The target is a MoaD/ThiS family protein from Gammaproteobacteria.

Target sequence: MPKVKITSNLHRFFPILADDNLNLAGQSVSEVIQNIEKLAPGFTNYIMDERGAVRRHVVICIDEEFIVDRKNLSDKITEANTLYVFQALTGG

Starting nanobody, numbered sequentially along the chain: QVQLQESGGGLVQPGGSLRLSCAASGDTSSLLFMGWYRQSPGKQRELVATIGRKGSTEHVYSVKGRFTISRENAKNAWYLQMNSLKPEDTGVYYCHAVDRRMRESWGQGTQVTVSS

All structures and outcomes here are computed, and none has been checked by experiment.

The first trial combines E58L, H96Y, M102F and E104S in the nanobody. Glu58 in CDR2 rests on target Phe66. In CDR3, His96 meets target Phe86 and Ala88, Glu104 hydrogen-bonds to target Thr7 and the Gln87 backbone, and Met102 lies among target Lys5, Ile6, Thr7, Tyr84 and Phe86. As far as predicted binding goes, the set is strongly detrimental. No reliable complex emerges, and the blame cannot be apportioned.

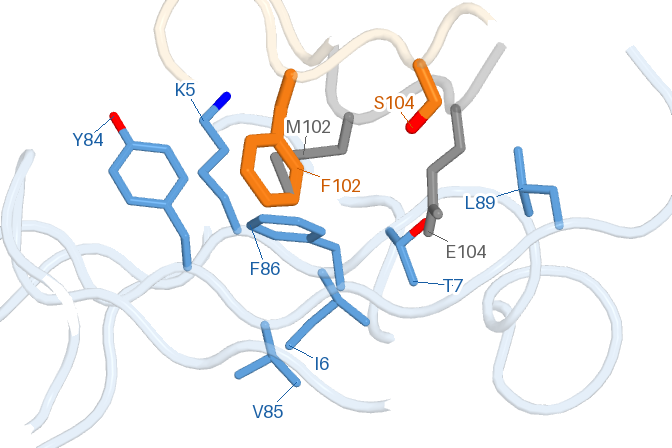
M102F and E104S near target Lys5, Thr7, Tyr84 and Phe86, with old side chains gray, new ones orange and target residues blue. Only one of the repeated predictions is pictured each time, with dashes for its possible hydrogen bonds; the discussion ignores those that don't recur across predictions.

Next come F33Y, I51Y, S56G and M102R. Phe33 in CDR1 sits against target Cys61, Tyr84 and Phe86, while in CDR2 Ile51 has no lasting contact and Ser56 only grazes the target's Glu64–Phe66 loop. The predicted call is much reduced binding, again without a dependable pose. A charge in place of the well-surrounded Met102 could be costly, though it is only one suspect.

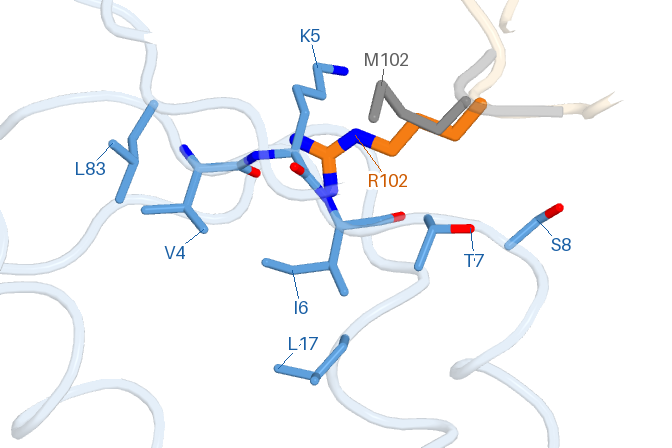
M102R, laid onto the earlier design's pose, beside target Lys5, Ile6, Thr7 and Ser8.

The third trial makes T50I, G52F and T57M in CDR2, with R103L in CDR3. Thr50 contacts target Phe66, Gly52 has no steady partner, and Thr57 and Arg103 brush target Phe66 and Ser8 respectively. The variant is predicted to be a far worse binder than the incumbent, the best design so far. Ile50 reaches target Phe86 and Phe52 meets target Cys61 and Glu64, but framework Glu46 loses its salt bridge to target Arg56, and Phe33 leaves target Cys61. The added bulk may displace interactions worth more than it brings.

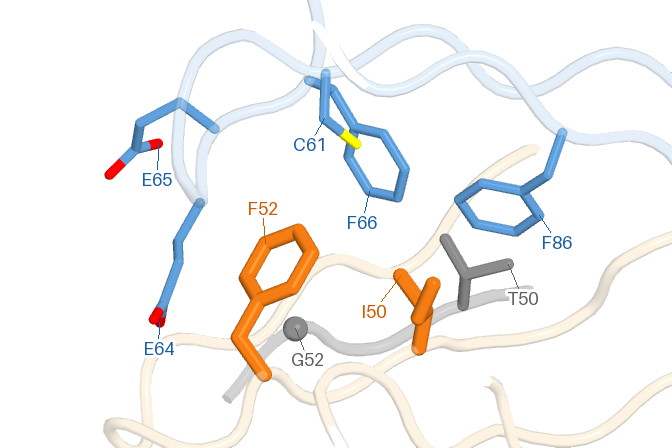
G52F and T50I with target Cys61, Glu64, Phe66 and Phe86.

M102F is then tried alone, replacing the methionine that lies between target Ile6 and Phe86 and bonds through its backbone to target Ser8. Binding-wise, the variant is predicted to be severely impaired, and it cannot be placed with confidence. A rigid ring probably fits poorly where a flexible chain lay. This substitution could by itself account for the first trial.

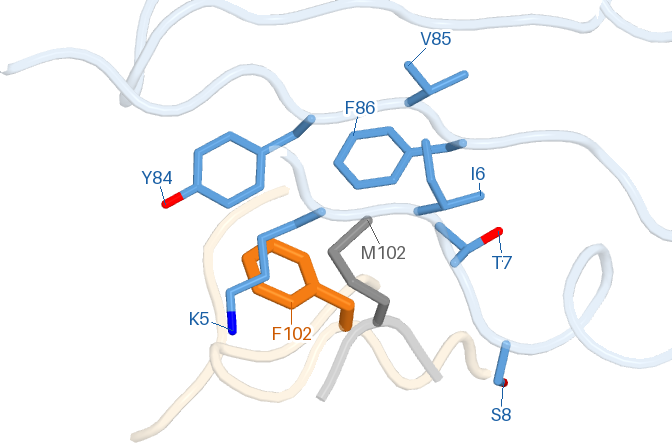
M102F among target Lys5, Ile6, Thr7, Ser8, Tyr84 and Phe86.

E58Y, also alone, changes the glutamate lying against target Phe66. Modelled recognition of the target is intact, at about the incumbent's level. Tyr58 keeps that contact and adds nothing new, so the acid appears dispensable here. The starting design remains the incumbent.

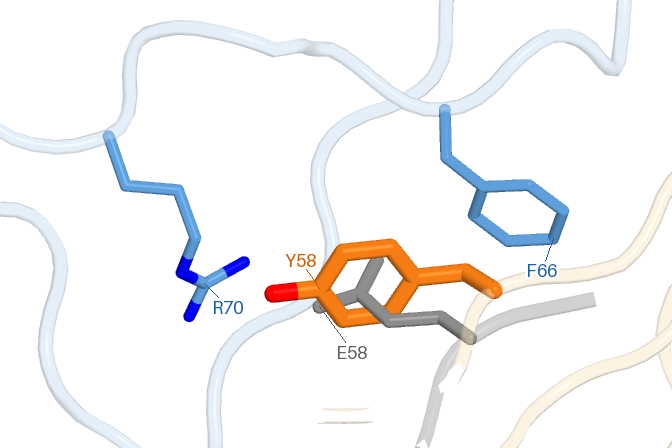
E58Y beside target Phe66 and Arg70.

The sixth trial pairs E58Y, next to target Phe66, with M102L, at the methionine contacting the target's Lys5–Ser8 stretch. The predicted affinity trails the incumbent's by a wide margin, with no trustworthy pose. Since Tyr58 alone is tolerated, suspicion falls on leucine, whose branched side chain may not suit this design's fit to the target.

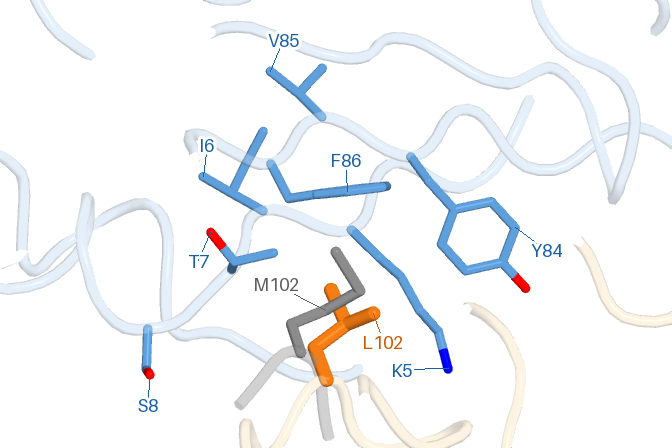
M102L with target Lys5, Ile6, Thr7, Tyr84 and Phe86.

G52A adds a methyl group to a CDR2 position without a steady target contact. For predicted binding it is beneficial, and the variant becomes the incumbent. Ala52 nestles against target Glu65 and Phe66. Around it, nanobody Leu32 reaches target Cys61, Phe33 trades target Tyr84 for Val59, and Arg53 forms a salt bridge with target Glu64, while Met102 gives up its backbone-to-backbone bond with target Ser8. The methyl seems to fill a small gap and reseat the interface.

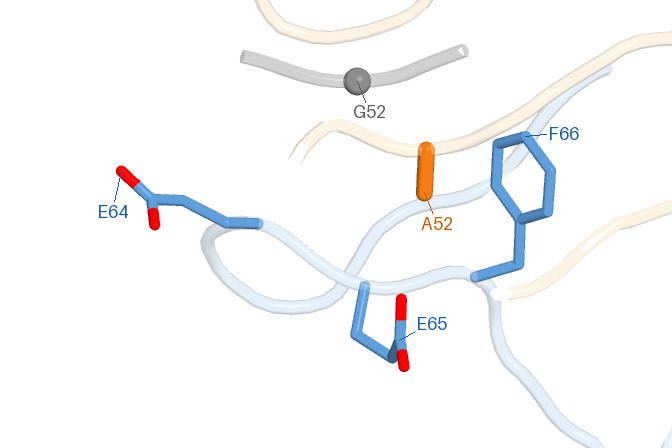
G52A against target Glu64, Glu65 and Phe66.

On that background come F33W, K54Y, H96D and E104W. Phe33 now touches target Val59, Cys61, Phe66 and Phe86, and Lys54 pairs backbone to backbone with target Glu64. His96 and Glu104 both contact target Phe86, the latter also Leu89. The prediction is a steep drop in binding, with no credible complex. Crowding by the new rings, or an acid beside target Phe86, might be responsible.

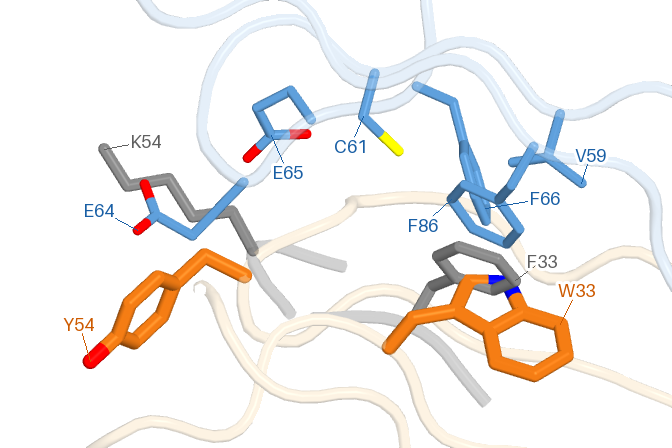
F33W and K54Y near target Val59, Cys61, Glu64, Phe66 and Phe86.

The ninth trial makes L32M, F33I, I51F and E104P. Leu32 touches target Cys61, Glu64 and Tyr84, Phe33 spans the hydrophobic patch beside it, Ile51 skims target Phe66, and Glu104 lies along target Phe86 and Leu89. This is modelled as a much poorer binder than the incumbent. Met32 loses target Cys61, Ile33 loses target Val59 and Phe66, and Pro104 is almost detached. Thinner hydrophobic coverage is a plausible cause.

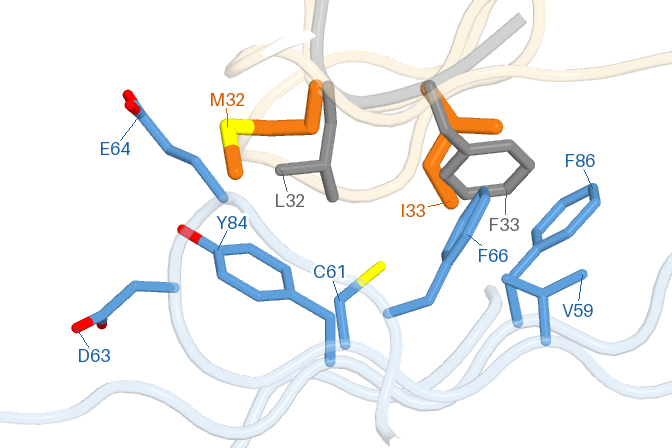
F33I and L32M with target Val59, Cys61, Glu64, Phe66, Tyr84 and Phe86.

E58Y and M102L now return with Ala52 present. Glu58 still rests on target Phe66, and Met102 on target Lys5, Thr7, Tyr84 and Phe86. Predicted binding is improved, and both substitutions are carried forward. Tyr58 hydrogen-bonds to the backbone of target Arg56 and lies against that residue, Phe66 and Arg70, while Leu102 exchanges target Thr7 for the hydrophobic Ile6. Only Ala52 separates this from the sixth trial, so the reseated interface presumably lets the pair fit. A substitution's worth can depend on the rest of the design.

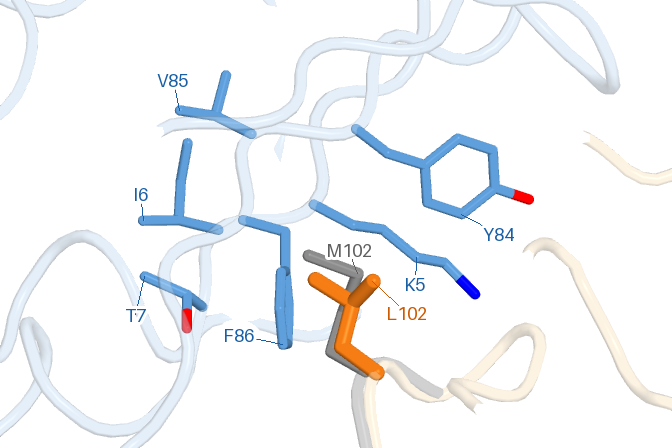
M102L among target Lys5, Ile6, Tyr84 and Phe86.

R53Y, Y58R, V98L and E104Q follow. Arg53 holds the salt bridge to target Glu64, Tyr58 bonds to target Arg56, Val98 in CDR3 touches target Phe86, and Glu104 bonds to the backbone of target Leu89. Recognition is predicted to be far poorer. Tyr53 hardly reaches its neighbour, Gln104 switches to the backbone of target Gln87, and Arg58 loses the hydrogen bond while bringing positive charge close to target Arg70. That repulsion probably compounds the lost contacts.

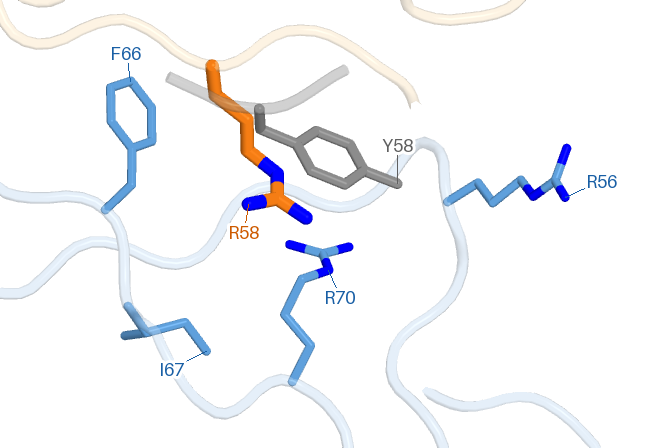
Y58R near target Arg56, Phe66 and Arg70.

The twelfth trial makes L31F, R53K, K54G and R101E. Leu31 in CDR1 and Arg101 in CDR3 have no stable target partners, while Arg53 and Lys54 both engage target Glu64. The computed affinity exceeds the incumbent's, and all four substitutions are kept. Glu101 forms a salt bridge with target Lys5, and nanobody Arg100 gains a backbone hydrogen bond to the same residue. Lys53 touches target Glu64 without the salt bridge, Gly54 preserves the backbone pairing, and Phe31 stays out of contact. The charge reversal is an attractive explanation, but it is not tested alone.

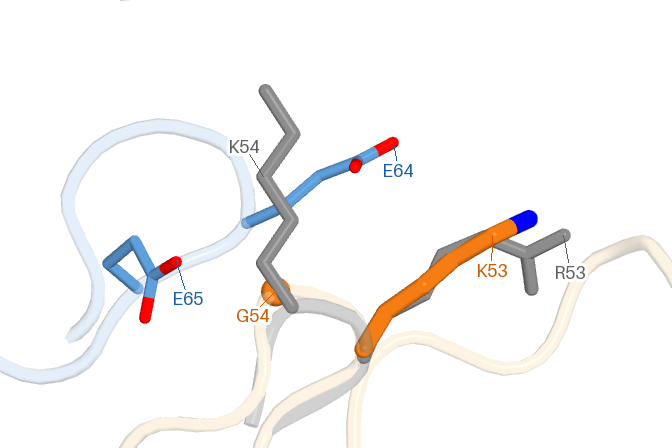
K54G and R53K beside target Glu64 and Glu65.

F33I, T50N, Y58D and L102V come next. Phe33, Thr50 and Tyr58 all meet target Phe66, and Leu102 lies among target Lys5, Ile6, Tyr84 and Phe86. In binding terms, the set is predicted to be highly detrimental. Ile33 and Asn50 keep their partners, but Asp58 loses target Arg56 and Arg70, and Val102 trades target Tyr84 for Thr7. The shorter side chains may simply lack the reach.

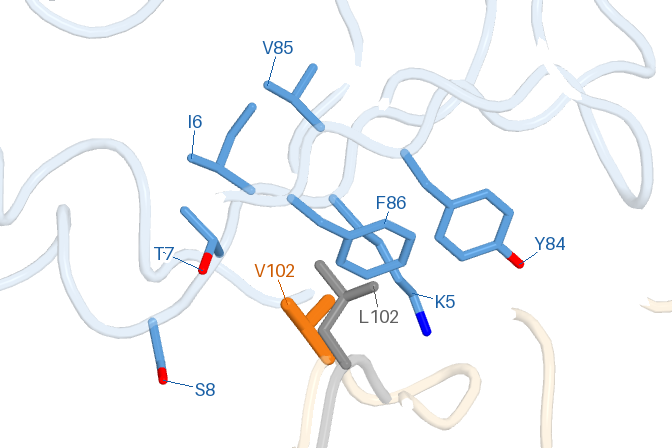
L102V with target Lys5, Ile6, Thr7, Tyr84 and Phe86.

The fourteenth trial makes Y58V, R100I, E101D and E104Y. Tyr58 bonds to target Arg56, Arg100 and Glu101 form salt bridges with target Glu64 and Lys5 respectively, and Glu104 runs along target Phe86, Ala88 and Leu89. The predicted call is sharply reduced binding. Asp101 retains its salt bridge, but Ile100 cannot make one, Val58 keeps only target Phe66, and Tyr104 leaves target Phe86 and Ala88. The cost is likely spread across these losses.

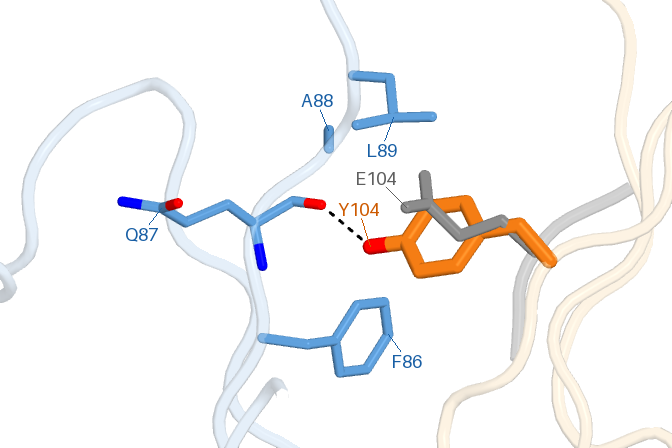
E104Y beside target Phe86, Gln87, Ala88 and Leu89.

F33W and G54Y enlarge the phenylalanine over target Val59, Cys61, Phe66 and Phe86, and the glycine paired with the backbone of target Glu64. The variant is expected to bind less well than the incumbent. Trp33 adds target Tyr84 and Tyr54 hydrogen-bonds to target Glu64, yet the backbone pairing goes, Ala52 loses target Glu65, and Ser56 no longer nestles against target Phe66. The larger residues seem to loosen CDR2's fit against this loop.

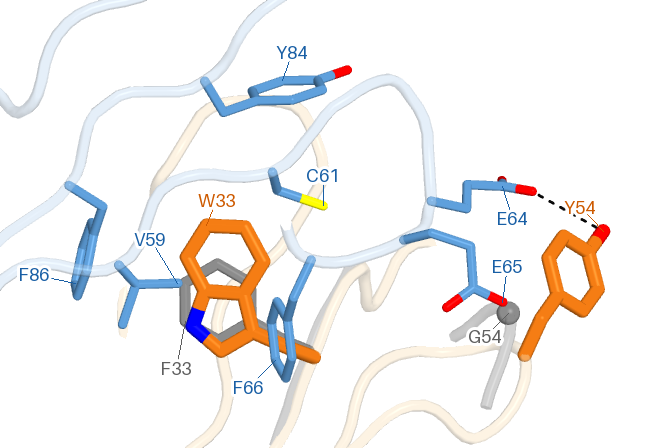
F33W and G54Y with target Val59, Cys61, Glu64, Phe66, Tyr84 and Phe86.

Then come G54S, S56L, H96S and L102S. Gly54 and Ser56 hydrogen-bond along the target's Glu64–Phe66 loop, while His96 and Leu102 both touch target Phe86. Predicted binding is heavily impaired, and no convincing pose remains. Leucine lacks Ser56's hydroxyl, and the serines in CDR3 would cover little hydrophobic surface, so both regions may suffer.

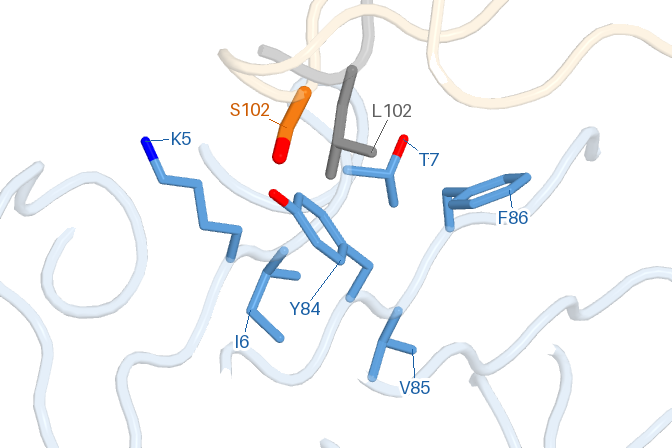
L102S among target Lys5, Ile6, Tyr84 and Phe86.

T50S and V98I remove a methyl group beside target Phe66 and add one beside target Phe86. Modelled recognition is much poorer. Both new residues keep their partners, but Leu102 loses target Tyr84 and Phe86. Ile98 may crowd it away from those rings, although the pair is never separated.

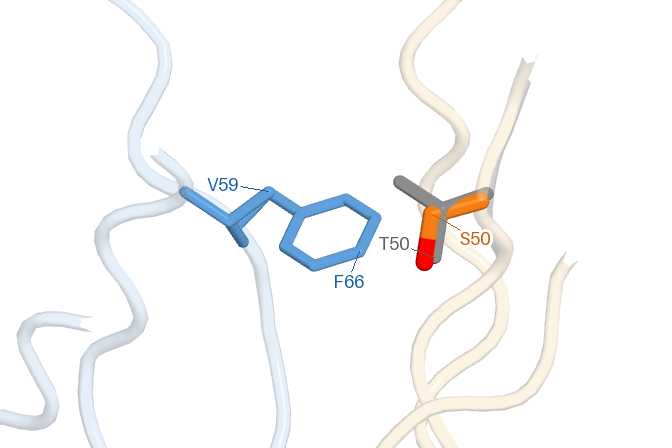
T50S near target Val59 and Phe66.

K53N and V98R alter the lysine against target Glu64 and the valine against target Phe86. The predicted affinity falls far short of the incumbent's. Arg98 still touches its partner, but Asn53 scarcely does, and the nanobody shifts. Framework Leu47 gains target Ala88, while Gly54 loses its backbone pairing with target Glu64. A long, charged side chain may be hard to accommodate where valine sat.

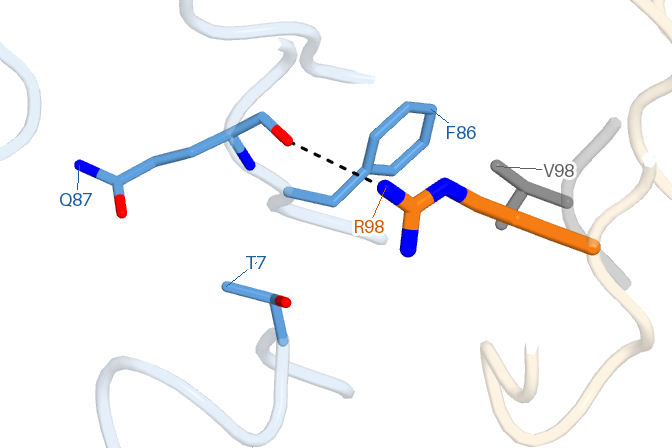
V98R beside target Thr7, Phe86 and Gln87.

The nineteenth trial makes L32D and G54S. Leu32 contacts target Cys61, Glu64 and Tyr84, and Gly54 pairs with the backbone of target Glu64. For predicted binding, the combination is very detrimental, leaving no reliable complex. Aspartate would remove hydrophobic contact and put negative charge near target Asp63 and Glu64, though a contribution from Ser54 cannot be excluded.

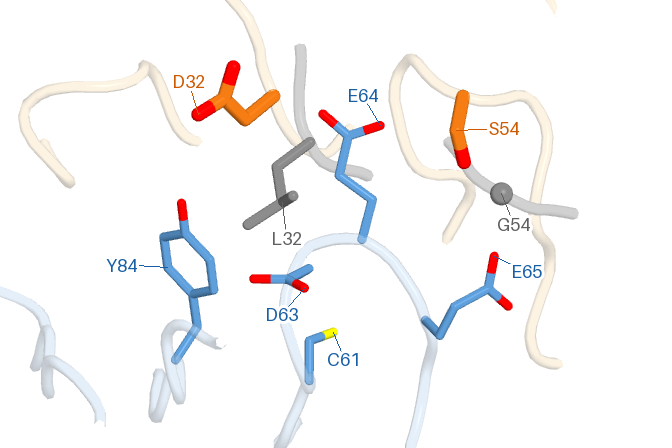
L32D and G54S near target Cys61, Asp63, Glu64 and Tyr84.

The best design overall is that of the twelfth trial, carrying L31F, G52A, R53K, K54G, E58Y, R101E and M102L. Its interface is confidently modelled, and it is predicted to bind far better than the starting nanobody.

Final sequence: QVQLQESGGGLVQPGGSLRLSCAASGDTSSFLFMGWYRQSPGKQRELVATIAKGGSTYHVYSVKGRFTISRENAKNAWYLQMNSLKPEDTGVYYCHAVDRELRESWGQGTQVTVSS

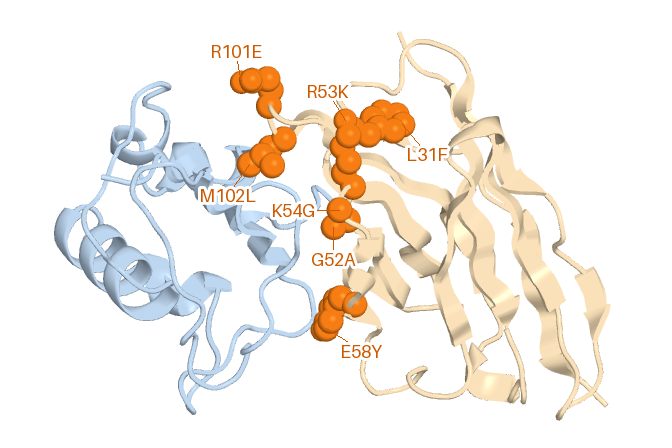
The whole final complex, with the target pale blue, the nanobody pale orange and side chains that differ from the start as orange spheres.

The predictions favor a binder that covers the target's strand residues Ile6, Val59, Cys61, Tyr84 and Phe86 with closely fitted, largely hydrophobic side chains. In the nanobody these are Leu32, Phe33, His96, Val98 and, with Ala52 in place, Leu102. Against the target's Glu64–Phe66 loop they favor a compact CDR2, with Thr50, a small alanine at 52, backbone pairing at 54 and a hydrogen-bonding Ser56, plus a Tyr58 long enough to reach target Arg56 and Arg70.

At the edges, the favored design matches charges, setting nanobody Glu46 against target Arg56, Arg100 against target Glu64 and Glu101 against target Lys5, while Glu104 bonds to the backbone of target Leu89. The clearest thing to avoid is phenylalanine at nanobody position 102, at least in the starting design. Combined substitutions also argue, less directly, against extra bulk at 33, 52, 54 or 98, small or charged residues at 102, an acid at 32 and a positive charge facing target Arg70.